# Mutating a minibinder against a YbgC/FadM family thioesterase

The target was a YbgC/FadM family acyl-CoA thioesterase from Bacteroidota, or possibly one domain of it: MFVHETKVKVRYAETDQMGIVHHANYALYYEIARTECFEASSGITYESMEADGVMLPLLELQCKYLKPAFYNQVLTVKCLVKELPTVRLNVEYEIYNEEEQLINIGKTTLVFVDKSTRKPCQPPAIFMDGIKQYFTA

The starting design was a minibinder of 69 residues: GLEIVVERERDDDGNFKVTASLEDDGDIKLTAELFRDPDGNRTLSEKASDIDYADPFLRALIRIVFALS

The two are predicted to dock like this:
């Protein structure tokens, strides 16, 4: 499997008046981590894929909230790709606070979509060539 | 037309669930569900049934389910 870690500093705009991260902003932390994960594994970006006519919209999201996060904390967002993608890409996330406590667990299902047909398609060859080396048996 | 349908329920075991659905003429396009167990652990699940709704409406439904929890 492929694993990547991203550090994210909680911004004031991401918190409520008590300094606690709004629940919706964890999806942003997943997106930041997943973007770095693609670049680290395959050198691909959302921009380069879209320029080549492939979109990667988010189809499903699961987020489990275990502990709060606060303004100005630095979170470690662990991005895990446990299976080779097909038309669907499954990504899991673990978020740790500065005390190394697990505060949040996420799962996303993304779908590779051909921009011109607007139908599901196979992942770009560059993406598969980069990531498949982490799944050799 | 588009409408949002919200349902709240509590079961006999103390679990709490809020479901919000985006519907277009009765066809569900996007659902969000907040589940809270008796220990206070919360799980948000969202699913788009149509690619056209996949990204733009997820965050709006998240906010609705948490506002009602």
């Amino acid at each position: 499997m492929f694993v990547h870690e991203t550090k994210v500093k909680v911004r004031y705009a991401e918190t409520d008046q008590m300094g606690i991260v709004h629940h919706a902003n964890y999806a942003l932390y997943y997106e930041i981590a997943r973007t770095e994960c693609f670049e680290a594994s395959s050198g691909i970006t959302y921009e380069s894929m879209e320029a080549d006519g492939v979109m990667l919209p988010l189809l499903e999201l699961q987020c489990k909230y275990l502990k709060p996060a606060f303004y100005n904390q630095v979170l470690t967002v662990k991005c895990l790709v446990k299976e080779l993608p097909t038309v669907r890409l499954n990504v899991e996330y673990e978020i740790y606070n500065e005390e190394e406590q697990l505060i949040n667990i996420g799962k996303t299902t993304l779908v590779f979509v051909d921009k011109s047909t607007r139908k599901p398609c196979q992942p770009p060859a560059i993406f598969m060539d980069g990531i498949k080396q982490y799944f050799t048996a | 037309g588009l409408e949002i349908v919200v349902e709240r329920e509590r079961d006999d075991d103390g679990n709490f669930k809020v479901t919000a659905s985006l519907e277009d003429d009765g066809d569900i396009k996007l659902t969000a569900e907040l589940f809270r167990d008796p220990d206070g652990n919360r799980t948000l699940s969202e699913k788009a049934s149509d690619i056209d709704y996949a990204d733009p409406f997820l965050r709006a439904l998240i906010r609705i389910v948490f506002a009602l929890s």

The site comprised a target strand from L59 to Y65, the preceding loop at P57 and L58, and a helix bearing H23 and A24. The binder's fourth strand paired with the target strand through backbone hydrogen bonds, while the loop and helix that followed it touched the neighbouring surface.

Every structure here was computed, and every verdict on binding is a prediction from a modelled interface, not a measurement. Each step mutated the incumbent, the best design so far, and only improvements were carried forward.

## Step 1: K to N at position 47

Binder K47 lay against target E60. Computed against the incumbent, the mutation to asparagine was strongly negative for binding. The variant could not be placed on the target with confidence, so its contacts are unknown. A short, neutral side chain may be a poor partner for the acidic E60.

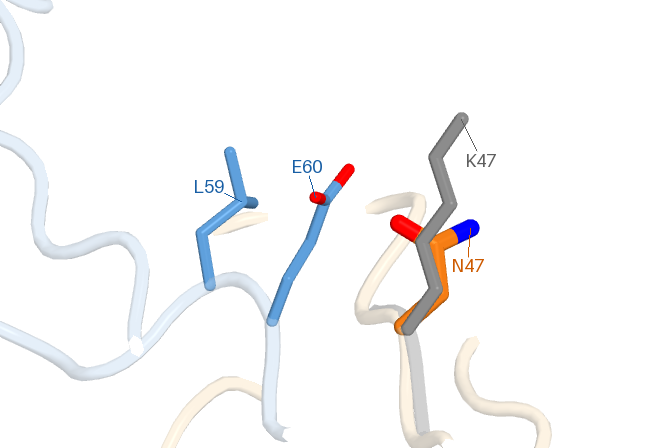
K to N at position 47, with the old side chain in gray, the new one in orange, and target L59 and E60 in blue. The close-ups each come from a single predicted structure, whose polar contacts are dashed; the text counts only contacts that most of the models share.

## Step 2: D to S at position 55

D55, in the binder's loop, hydrogen-bonded to the backbone of target L58. The serine variant was predicted to preserve affinity. S55 only grazed target P57 and L58, suggesting that the original bond contributed little.

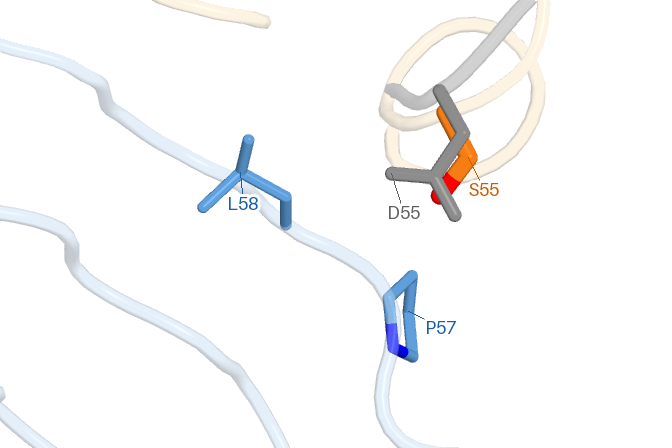
D to S at position 55, beside target P57 and L58.

## Step 3: I to L at position 62

I62, in the binder's helix, rested on target A24. The modelled result of substituting leucine was poorer binding, and no reliable arrangement of the complex emerged. Since the two residues are isomers, the position of the branch may have mattered to the fit.

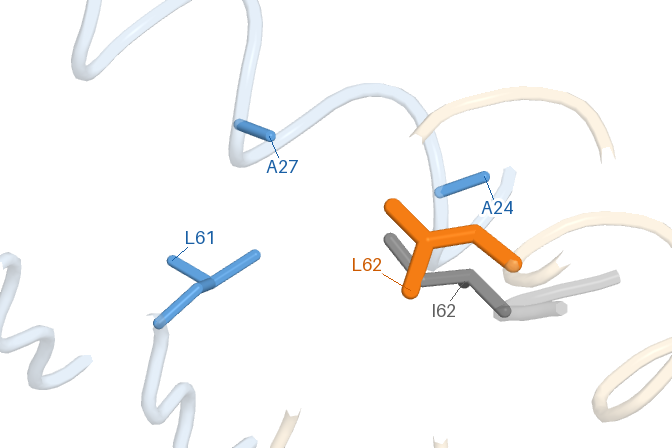
I to L at position 62, with target A24, A27 and L61.

## Step 4: E to L at position 46

E46, in the pairing strand, touched target L61 and shared a backbone hydrogen bond with it. For leucine, the prediction was greatly improved binding, and this variant became the incumbent.

L46 kept the backbone bond but showed no new contact, so the contacts do not explain the gain. One possibility is that holding a carboxylate beside a nonpolar surface had been costly, because a charge loses favourable interactions with water on burial.

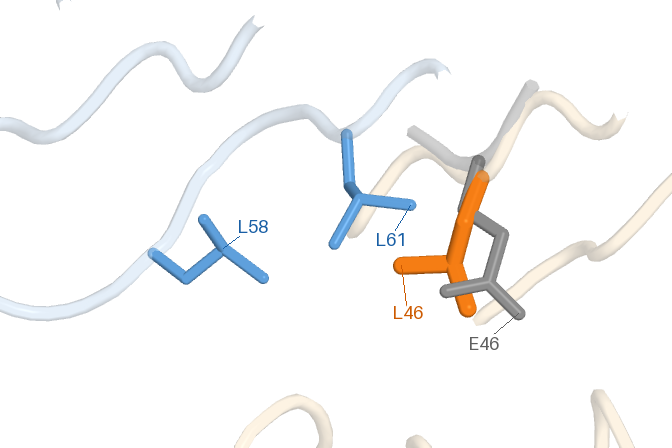
E to L at position 46, with target L58 and L61.

## Step 5: S to T at position 45

Binder S45 only brushed target L61 and Q62. According to the model, threonine left binding essentially unaffected. T45 was just as peripheral, although binder T43 gained contact with Q62. Side chains alternate between the faces of a strand, so position 45 probably pointed away from the surface that position 46 faced.

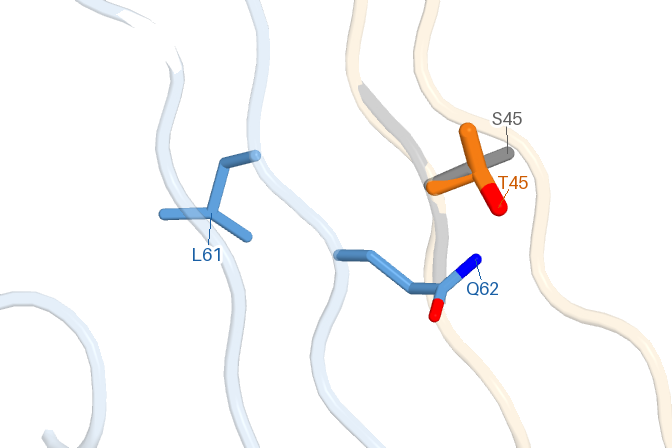
S to T at position 45, near target L61 and Q62.

## Step 6: K to R at position 47

Binder K47 still leaned on target E60. The computed effect of arginine was about neutral. R47 kept that contact and added a salt bridge to E60, while binder I51 reached target V111. Either long, positive side chain seemed sufficient.

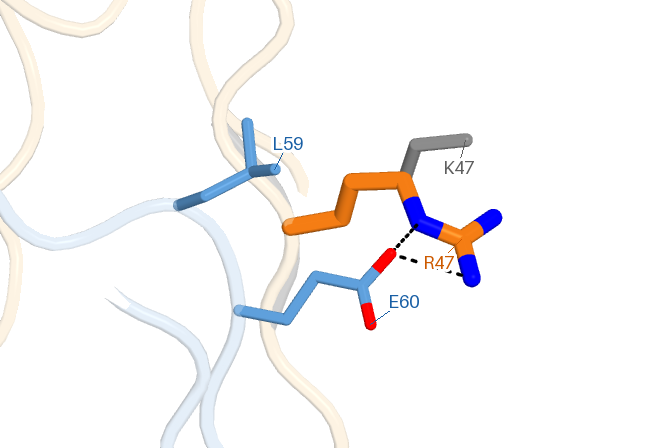
K to R at position 47, with target L59 and E60.

## Step 7: A to I at position 54

A54, in the binder's loop, sat against target L58. The isoleucine variant was predicted to lower affinity. I54 touched the same residue and found no other partner, so its branched bulk may have strained the loop for no return.

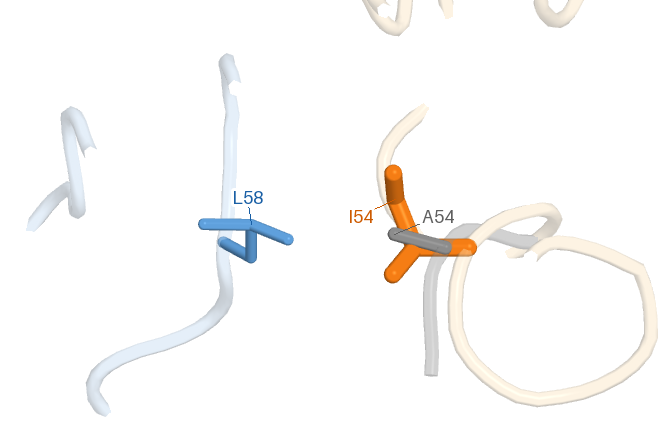
A to I at position 54, beside target L58.

## Step 8: R to K at position 42

R42, in the pairing strand, hydrogen-bonded to target H23 and made a backbone bond with target Y65. With lysine, modelled binding came out about the same. K42 retained both bonds and lay against Y65, suggesting that another long, positive hydrogen-bond donor could do the same work.

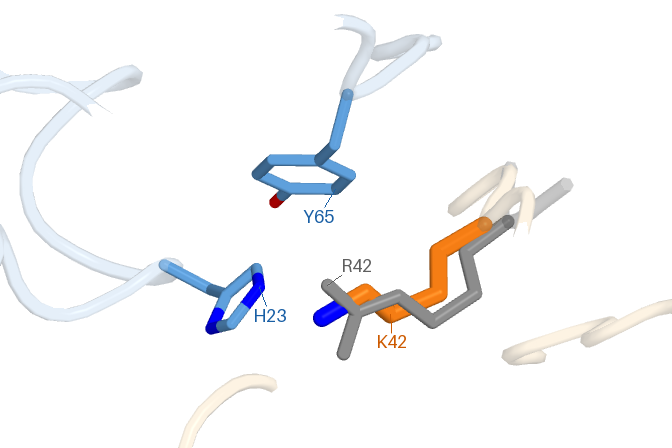
R to K at position 42, with target H23 and Y65.

## Step 9: Y to I at position 53

Y53, in the binder's loop, had no consistent contact with the target. The prediction for isoleucine was improved binding, and I53 joined L46 in the incumbent.

I53 settled against A24, A27 and L28 of the target helix, a nonpolar patch that plausibly suited an aliphatic side chain. Other contacts shifted too. Binder L46 met target L61, binder D50 met target P57, and binder I51 formed a backbone bond with target L58. In exchange, binder A48 and I51 stopped packing against target L59 and P57, respectively, and binder D52 lost its salt bridge to target R118. The gain may reflect both the newly covered patch and this rearrangement.

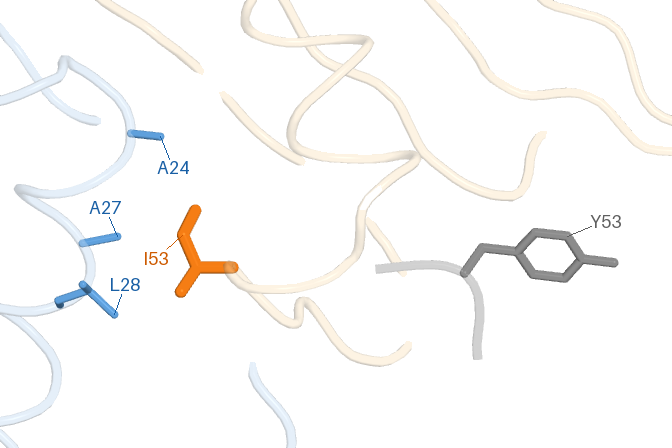
Y to I at position 53, with the old binder laid onto the new pose beside target A24, A27 and L28.

## Step 10: R to L at position 42

Binder R42 still bonded to target H23 and Y65. According to the model, leucine sharply decreased binding. L42 kept the backbone bond and touched Y65, but could not hydrogen-bond to H23. The contacts newly made by binder L46, D50 and I51 in step 9 also disappeared, while others formed, including a salt bridge from binder D37 to target K64. Since lysine had been tolerated, losing the polar, charged tip was the likely cause.

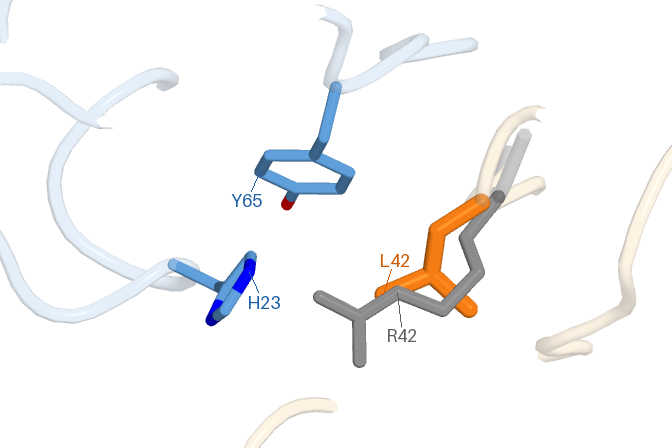
R to L at position 42, with target H23 and Y65.

## Step 11: K to R at position 47

With I53 now present, binder K47 remained against target E60. Computed against this incumbent, arginine was flat for binding. The salt bridge to E60 formed again, perhaps repaying little more than the cost of stripping water from the two charges.

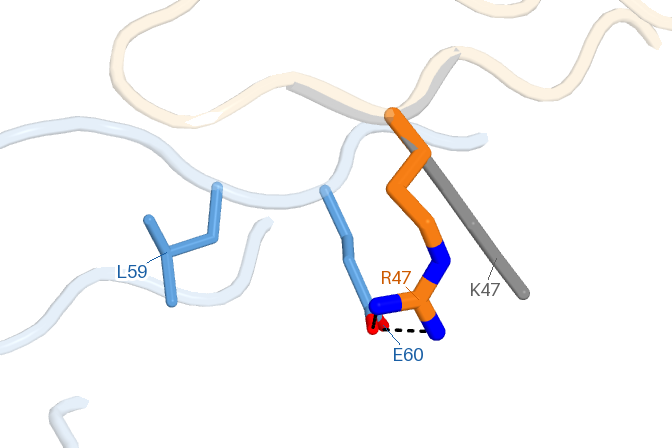
K to R at position 47, beside target L59 and E60.

## Step 12: A to G at position 48

Binder A48, just past the pairing strand, shared a backbone hydrogen bond with target L59. The glycine variant was expected to retain about the same affinity. G48 preserved the bond, so the methyl group appeared dispensable.

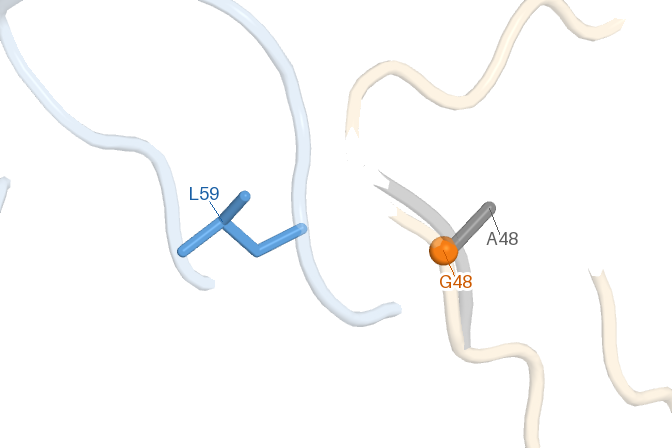
A to G at position 48, beside target L59.

## Step 13: I to F at position 53

Binder I53 covered target A24, A27 and L28. With phenylalanine, predicted binding ended up little changed. F53 touched target A27 and L61, and binder T43 reached target K64, but binder R59 lost a hydrogen bond to target N25 and binder I62 left A24. Gains and losses may have cancelled. That phenylalanine matched isoleucine hints that tyrosine's drawback had been its hydroxyl rather than its ring.

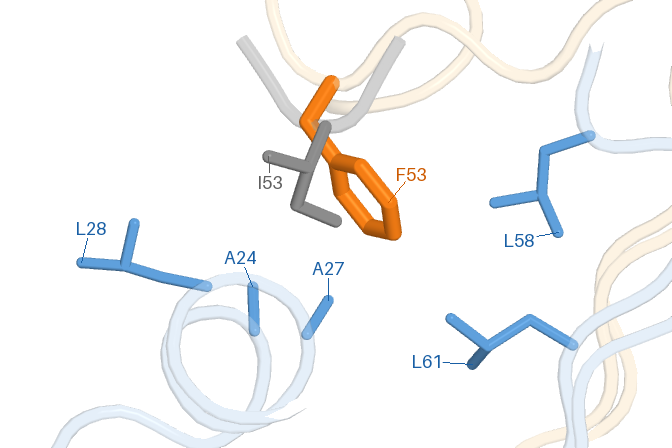
I to F at position 53, with target A24, A27, L28, L58 and L61.

## Step 14: D to Y at position 50

D50, in the binder's loop, rested on target P57. For tyrosine, the prediction was weaker binding than the incumbent's. Y50 still touched P57, and the contacts offer no explanation for the loss.

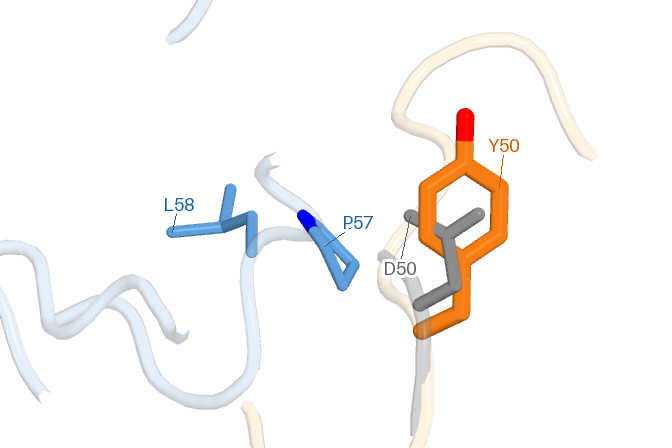
D to Y at position 50, with target P57 and L58.

## Step 15: A to F at position 48

Binder A48 held its backbone bond to target L59. In the model, phenylalanine greatly decreased binding. F48 kept the bond and pressed against target L58 and L59, and binder D52 regained its salt bridge to target R118. However, binder D50 left target P57, and binder I51 lost both its backbone bond and its packing with L58. The ring probably displaced the loop, which alanine and glycine were small enough to leave seated.

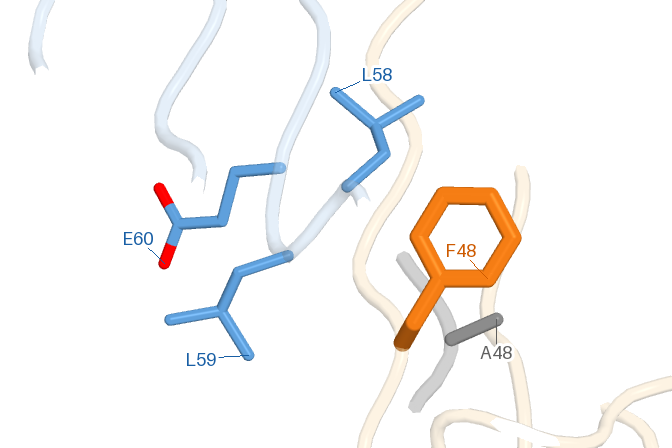
A to F at position 48, with target L58, L59 and E60.

## Step 16: S to Y at position 45

Binder S45 made only glancing contact with target L61 and Q62. The tyrosine variant was predicted to preserve affinity. Y45 lay against Q62 and binder T43 reached target K64, while binder K47 lost contact with target E60. Like threonine, tyrosine was probably tolerated because this position lay at the margin of the interface.

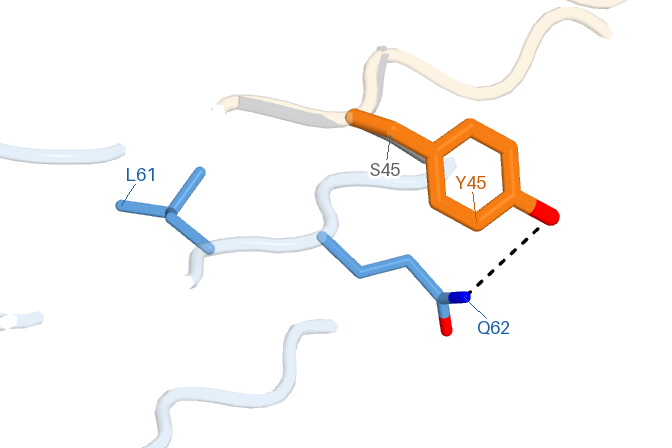
S to Y at position 45, near target L61 and Q62.

## The final design

The best design combined E to L at position 46 with Y to I at position 53. Its interface was modelled with confidence, and it was predicted to bind far better than the start.

Its sequence was: GLEIVVERERDDDGNFKVTASLEDDGDIKLTAELFRDPDGNRTLSLKASDIDIADPFLRALIRIVFALS

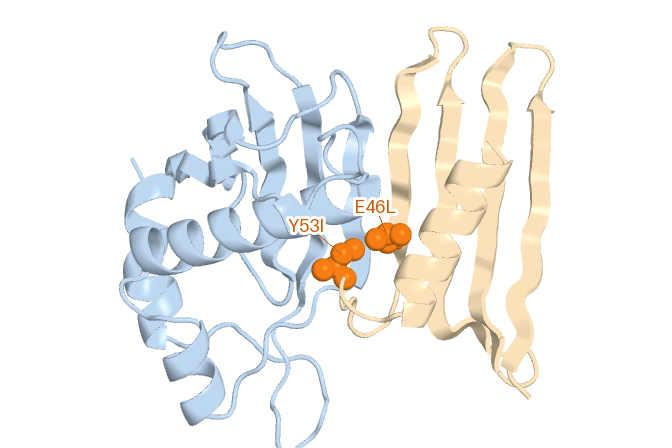
The final complex, with the target in pale blue, the binder in pale orange, and the side chains that differ from the start as orange spheres.

## What this target wants from a binder

The predictions favoured an extended backbone pairing, with binder positions 42, 44, 46, 48 and 51 bonded to target Y65, C63, L61, L59 and L58, respectively. On that frame they preferred leucine to glutamate at 46, and a nonpolar isoleucine or phenylalanine at 53 against the target helix. Lysine or arginine served both at 42, beside target H23, and at 47, beside target E60. In the binder's helix, I62 on target A24 was preferred to leucine, while F66 covered target H23 and Y65 but was never varied.

The changes to avoid were leucine at 42, asparagine at 47, and added bulk at loop positions 48, 50 and 54. Positions 45 and 55 accepted the substitutions tried, without benefit. An extra contact or salt bridge did not by itself improve predicted binding, and had to be weighed against what was lost elsewhere.